# Substitutions in a minibinder against L-rhamnose mutarotase

Our target was L-rhamnose mutarotase from Clostridia.

Target sequence: MTRRFCQRAWLKPEKVDEYRRLHANAWPGVLRTIEECNLRNYRIHLLDTLVVSTFEYVGEDYEADMRRMEADPVTQDWWTHTKPCFLRHDEGIYYEDMEEIFRFDGGDAV

Starting binder: NEARRIVREMMEELERLRREAEEKAEEALAEGDSVESIAEAARTLRAAATQAEGTMFEARSQLRSLARRALGGSGALSPEEELRLRMPF

Structure prediction before any mutation:
Amino acid sequence: MTRRFCQRAWLKPEKVDEYRRLHANAWPGVLRTIEECNLRNYRIHLLDTLVVSTFEYVGEDYEADMRRMEADPVTQDWWTHTKPCFLRHDEGIYYEDMEEIFRFDGGDAV
Amino acid sequence: NEARRIVREMMEELERLRREAEEKAEEALAEGDSVESIAEAARTLRAAATQAEGTMFEARSQLRSLARRALGGSGALSPEEELRLRMPF
């Protein structure tokens, strides 16, 4: 069953332009790992310093897939560039979840 | 004492953001009363509000972390939450 997520975080004001640049040139290896770990429709939205990310998980073992992603060297390298852009907690937590309060999956139109 | 430091630092940063927002908005409006000048002042205030939310989020998160350590991890995030919330693509 598809699980859907919506998360928010905040960037350092001086890092907003760098964060945009990174995503204009997202690394193929990062994208491959996202797909292989069963994440789909990954979107990152930005308003001033606020980041809102949405994505879907279509796999069978979320924890296993996320630990595989965490262990991927290319993704780890990517995070050395993105993590400095975020305001962060002492424990390396950047995002908080947002509750889905409505969903309508319309039919396909051809 | 650590909690009081966290709150104090947050309040100091919020005051800095307030002053900066006031200065930038006045600078934009000093260029005239055009629609563009007014829109820029509004964007400045929106940016300041967004930054203030980030500052408060950071302090709130630090306080939660401090409380969690004092309780020996009671109320910790689930393994899935910790993985998800630590992956800032």

Every structure and binding outcome here was predicted by computer rather than measured.

## Step 1: R46Y

We began with R46Y on the starting binder, our initial template, and predicted affinity fell. Binder Arg46, in helix 2, had rested against target Leu47 and formed a salt bridge with Asp48. The variant could not be placed reliably, but losing that charge pair was a plausible cause.

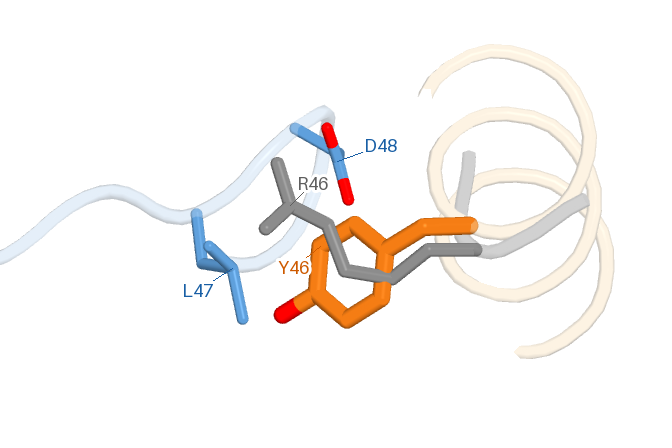
R46Y laid onto the template's pose near target Leu47 and Asp48, with the old side chain gray, the new one orange and target residues blue. Dashes in these pictures mark polar contacts in a single prediction; the text follows the consensus of the predictions, so the two can differ.

## Step 2: P88L

With P88L, in the binder's tail loop, predicted affinity held about level. Like proline, leucine touched target Lys83, Phe86 and Tyr94 and hydrogen-bonded through its backbone to Thr82. It also reached target Tyr95, but binder Leu85 lost its backbone bond to that residue, so gains and losses may have cancelled.

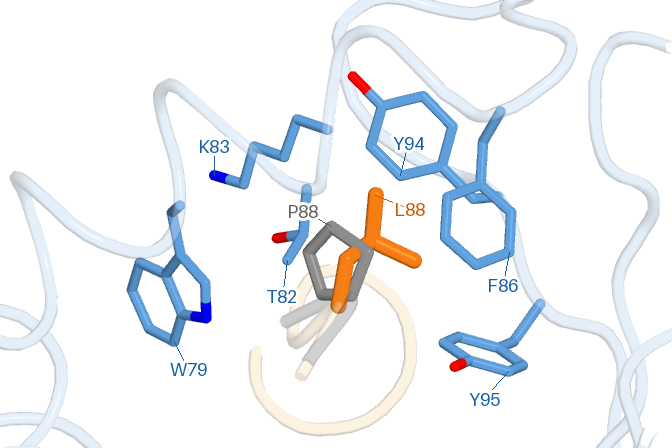
P88L among target Thr82, Lys83, Phe86, Tyr94 and Tyr95.

## Step 3: G54D

G54D was predicted to diminish binding sharply. Binder Gly54, in helix 2, had only grazed target Trp10 and Leu87. The variant's position was uncertain, but think of what aspartate brought: bulk and charge beside two hydrophobic side chains, probably with little room or water to accommodate either.

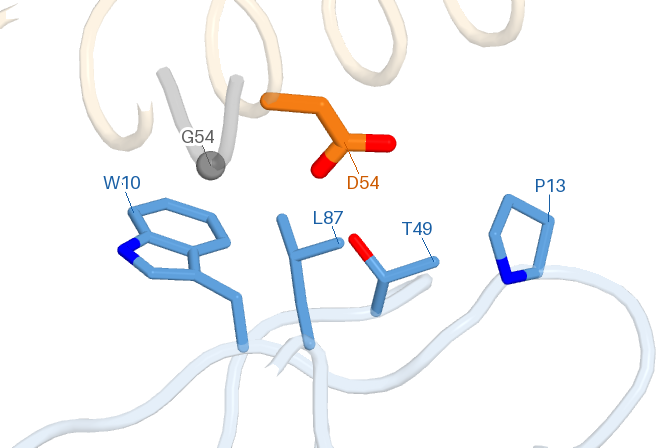
G54D near target Trp10 and Leu87.

## Step 4: F57D

Predicted affinity also fell steeply with F57D, one turn along the helix. The binder's phenylalanine had lain against target Trp10, His89 and Glu96. No dependable arrangement emerged for aspartate, which presumably gave up the aromatic packing while bringing a like charge toward Glu96.

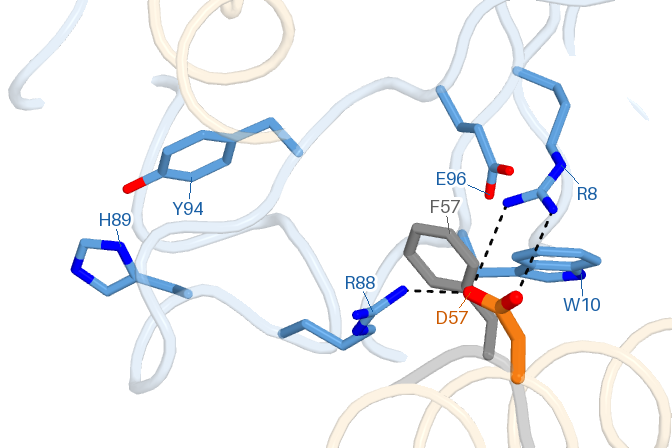
F57D with target Trp10, His89 and Glu96.

## Step 5: L85R/P88G

The pair L85R/P88G left predicted affinity essentially unchanged. In binder helix 3, Arg85 kept leucine's contacts along target Ile93 to Glu96 and added a salt bridge to Asp97. Binder Gly88 retained the backbone bond to target Thr82 but shed proline's packing. One substitution may have offset the other, though neither was tried alone.

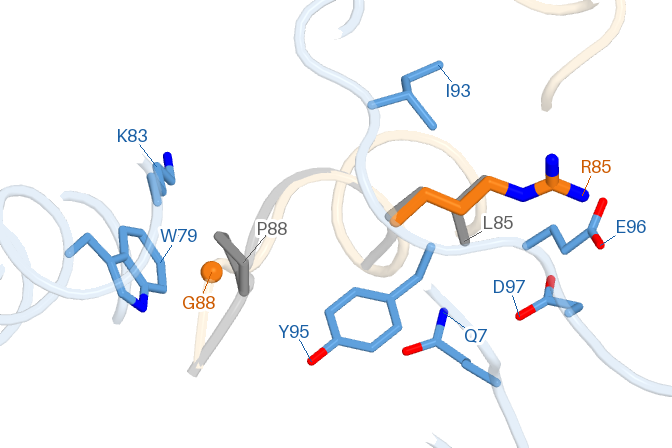
L85R/P88G with target Lys83, Ile93, Tyr95, Glu96 and Asp97.

## Step 6: R46E

When R46E reversed a charge in helix 2, predicted affinity fell. The new contacts were unresolved, but glutamate would be expected to repel target Asp48, arginine's former partner. Taken with the tyrosine result, this suggested that the positive charge mattered.

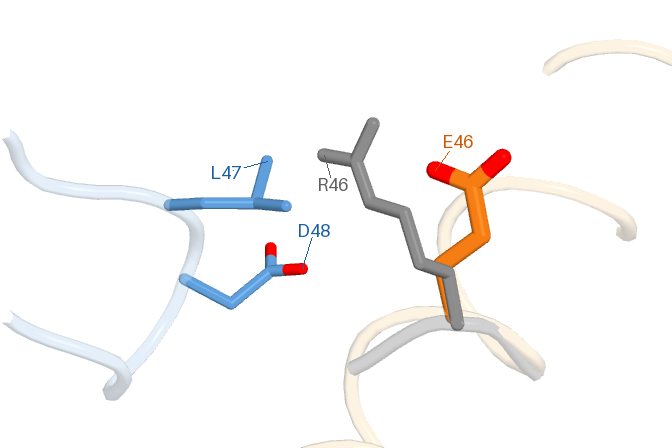
R46E beside target Leu47 and Asp48.

## Step 7: T50F/Q51S

Together, T50F/Q51S were predicted to diminish binding. In binder helix 2, Thr50 had nestled against target Asp48, Thr49 and Leu50, with a backbone hydrogen bond to Trp10, while binder Gln51 had touched target Pro13. The variant gave no trustworthy complex. Phenylalanine may have been too large, or serine too short; we could not separate the two.

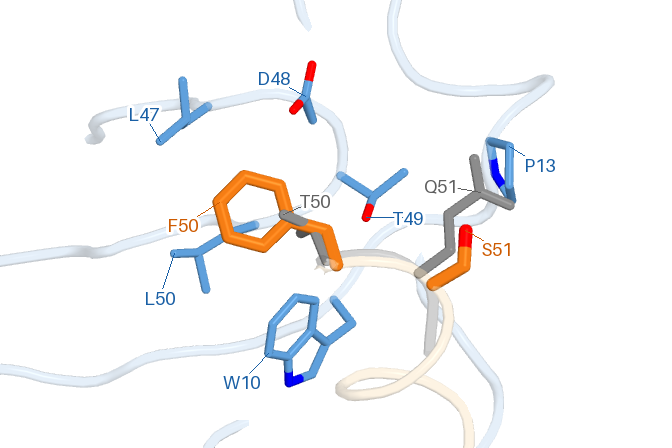
T50F/Q51S with target Trp10, Pro13, Asp48, Thr49 and Leu50.

## Step 8: P88E

Back in the tail, predicted affinity fell with P88E. Proline had sat against target Lys83, Phe86 and Tyr94, and where glutamate would settle was unclear. Since leucine had been tolerated, as had glycine alongside L85R, the likely problem was a negative charge on this largely aromatic patch.

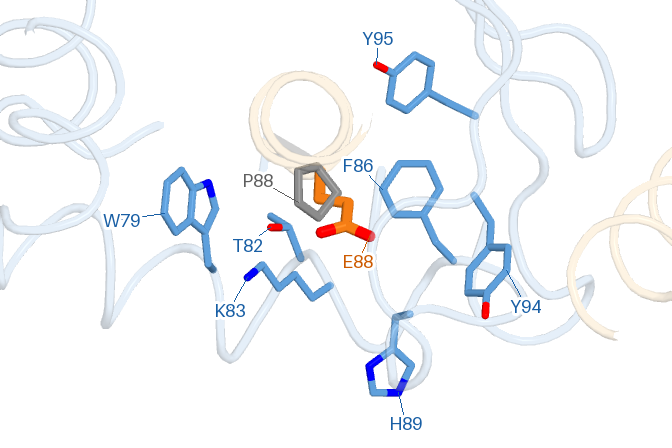
P88E near target Trp79, Lys83, Phe86 and Tyr94.

## Step 9: Q62R/R86H

Q62R/R86H was predicted to boost binding, and this variant became the template. Position 62, in binder helix 2, only skimmed target Asp90 before and after. In binder helix 3, Arg86 had touched target Ile93 and hydrogen-bonded to the backbone of Glu91, whereas histidine merely brushed target Glu70, Trp79 and Lys83.

Those contacts did not explain the gain. Elsewhere, binder Glu81 and Arg84 no longer sat near like charges, target Asp97 and Arg3 respectively. That relief may have helped, but neither substitution could be credited alone.

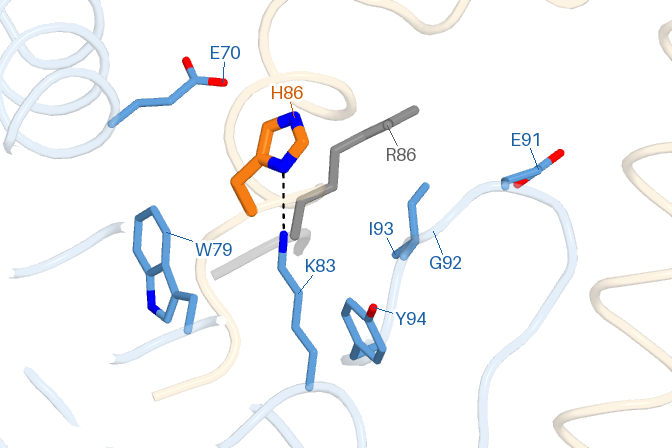
R86H with target Glu70, Trp79, Lys83, Glu91 and Ile93.

## Step 10: S65K

S65K made little difference to predicted affinity. Serine, in binder helix 2, already touched target Glu91, and lysine added a salt bridge to it, while binder Ser61 lost contact with target His89. Water competes for such charge pairs, which may be why the bridge brought so little. The template kept serine.

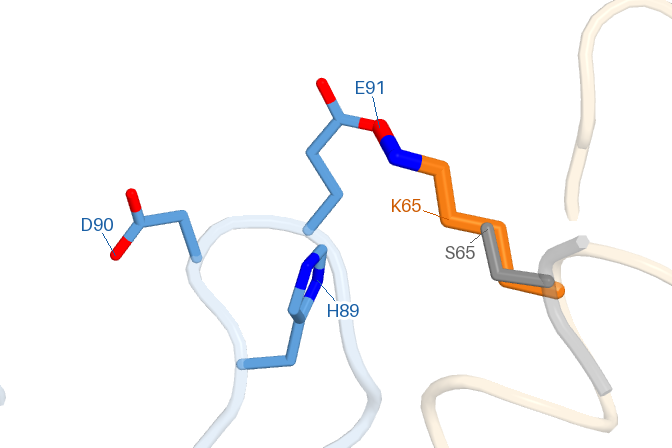
S65K beside target His89, Asp90 and Glu91.

## Step 11: T50I

Predicted affinity rose with T50I, which was carried forward. Isoleucine preserved threonine's backbone bond to target Trp10 and its contacts with Asp48, Thr49 and Leu50, and extended to Leu47. Among other shifts, binder Glu53 gained a salt bridge to target Arg8, and binder Glu80 lost one to target Arg3.

Recall the phenylalanine tried here alongside Q51S. Isoleucine is smaller, and branched like threonine, so it probably added hydrophobic surface without crowding.

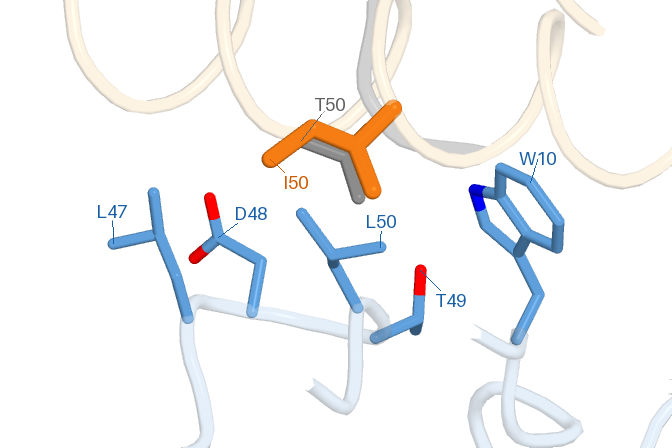
T50I with target Trp10 and Leu47 through Leu50.

## Step 12: E58L

Next came E58L, which was predicted to boost binding and joined the template. Glutamate, in binder helix 2, had hardly reached target Leu87, Arg88 and His89; leucine settled against that whole stretch of loop. Its nonpolar surface plausibly suited Leu87 and the carbon-rich parts of its neighbours. The bridge from binder Glu80 to target Arg3 also returned, although binder Phe57 let go of target Tyr94 and Tyr95.

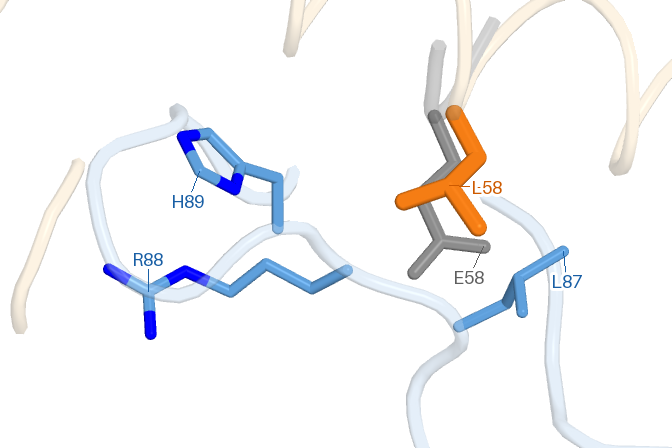
E58L beside target Leu87, Arg88 and His89.

## Step 13: E53S

After E53S, predicted affinity stayed about where it was, and the template was retained. Glutamate, in binder helix 2, had paired with target Arg8 and leaned on Trp10. Serine lost the salt bridge but kept the tryptophan contact and added a hydrogen bond to it, apparently an even trade.

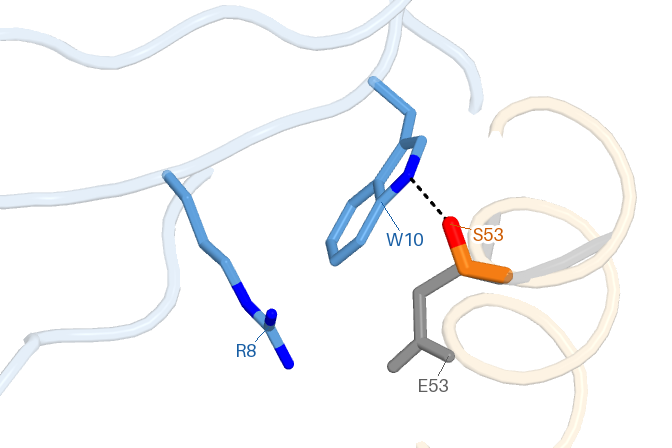
E53S with target Arg8 and Trp10.

## Step 14: L58V/S65Q

The double substitution L58V/S65Q scarcely moved predicted affinity and was not kept. Binder Val58 still met target Leu87 and Arg88 but no longer His89. Binder Gln65 exchanged serine's hydrogen bond to target His89 for bonds to Arg88 and the Glu91 backbone. These, with broader packing by binder Phe57, may have compensated for the shorter valine.

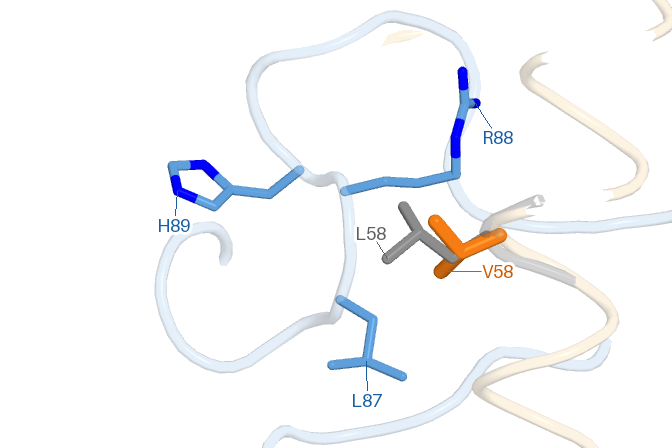
L58V near target Leu87, Arg88 and His89.

## Step 15: L58H

With L58H, predicted affinity fell, so leucine stayed. Histidine touched target Arg88 but lost Leu87 and His89, and binder Ser65 lost its hydrogen bond to that same His89. Notice the pattern: leucine and valine engaged target Leu87, while glutamate and histidine largely missed it. The position seemed to prefer an aliphatic side chain.

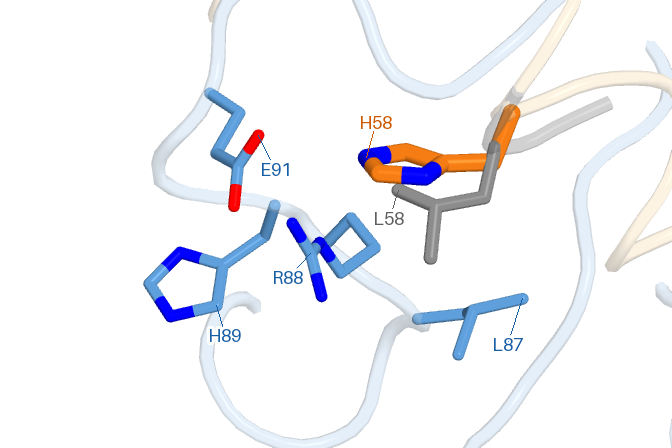
L58H with target Leu87, Arg88, His89 and Glu91.

## Step 16: E80Y

E80Y, in binder helix 3, was predicted to leave binding much the same. Glutamate had formed a salt bridge with target Arg3 and rested against Tyr62, whereas tyrosine made only glancing contact with target Glu63. The lost contacts therefore seemed dispensable, and the template stood.

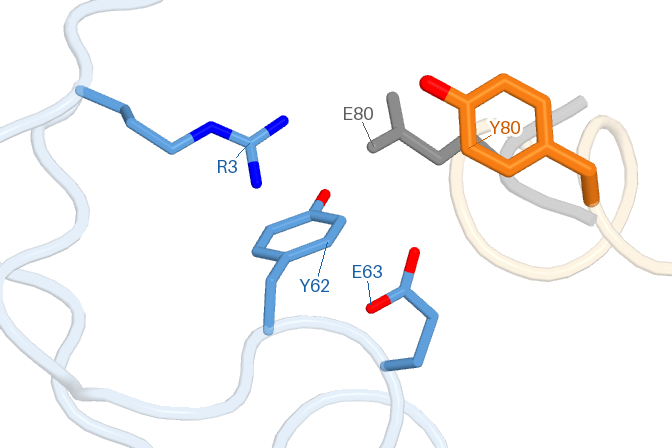
E80Y near target Arg3, Tyr62 and Glu63.

## T50I/E58L/Q62R/R86H and what the target favored

The best design of the series carried T50I/E58L/Q62R/R86H. Its predicted affinity was far above the starting binder's, and its interface was modelled with confidence.

Final binder: NEARRIVREMMEELERLRREAEEKAEEALAEGDSVESIAEAARTLRAAAIQAEGTMFLARSRLRSLARRALGGSGALSPEEELRLHMPF

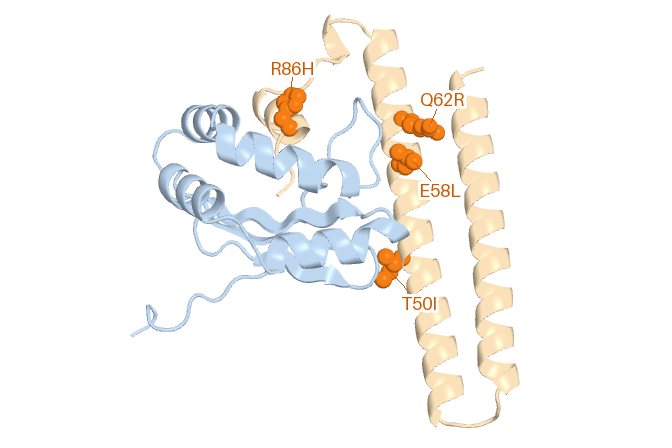
The whole final complex, with the target pale blue, the binder pale orange and side chains that differ from the start as orange spheres.

So what did this target want? Along binder helix 2, the predictions favored a positive charge at 46 facing target Asp48, a branched hydrophobic residue at 50 beside target Leu47 to Leu50, glycine at 54, an aromatic ring at 57 against target Trp10, and an aliphatic residue at 58 against target Leu87. Binder Arg62 and His86 were favored as a pair, for unclear reasons.

In the modelled tail, binder Met87 met target Met66, Met69 and Trp79, and binder Phe89 sat among target Val30, Ile34, Tyr42, Trp78 and Trp79, though neither binder residue was varied. Between them, position 88 accepted proline or leucine.

The predictions argued against acidic residues at binder positions 46, 54, 57 and 88, most strongly at 54 and 57, and against tyrosine at 46, histidine at 58 and the T50F/Q51S pair. Salt bridges gained or lost at binder positions 53, 65 and 80 changed little. The clearest single-substitution gains in predicted affinity came from modest hydrophobic side chains fitted closely to the target.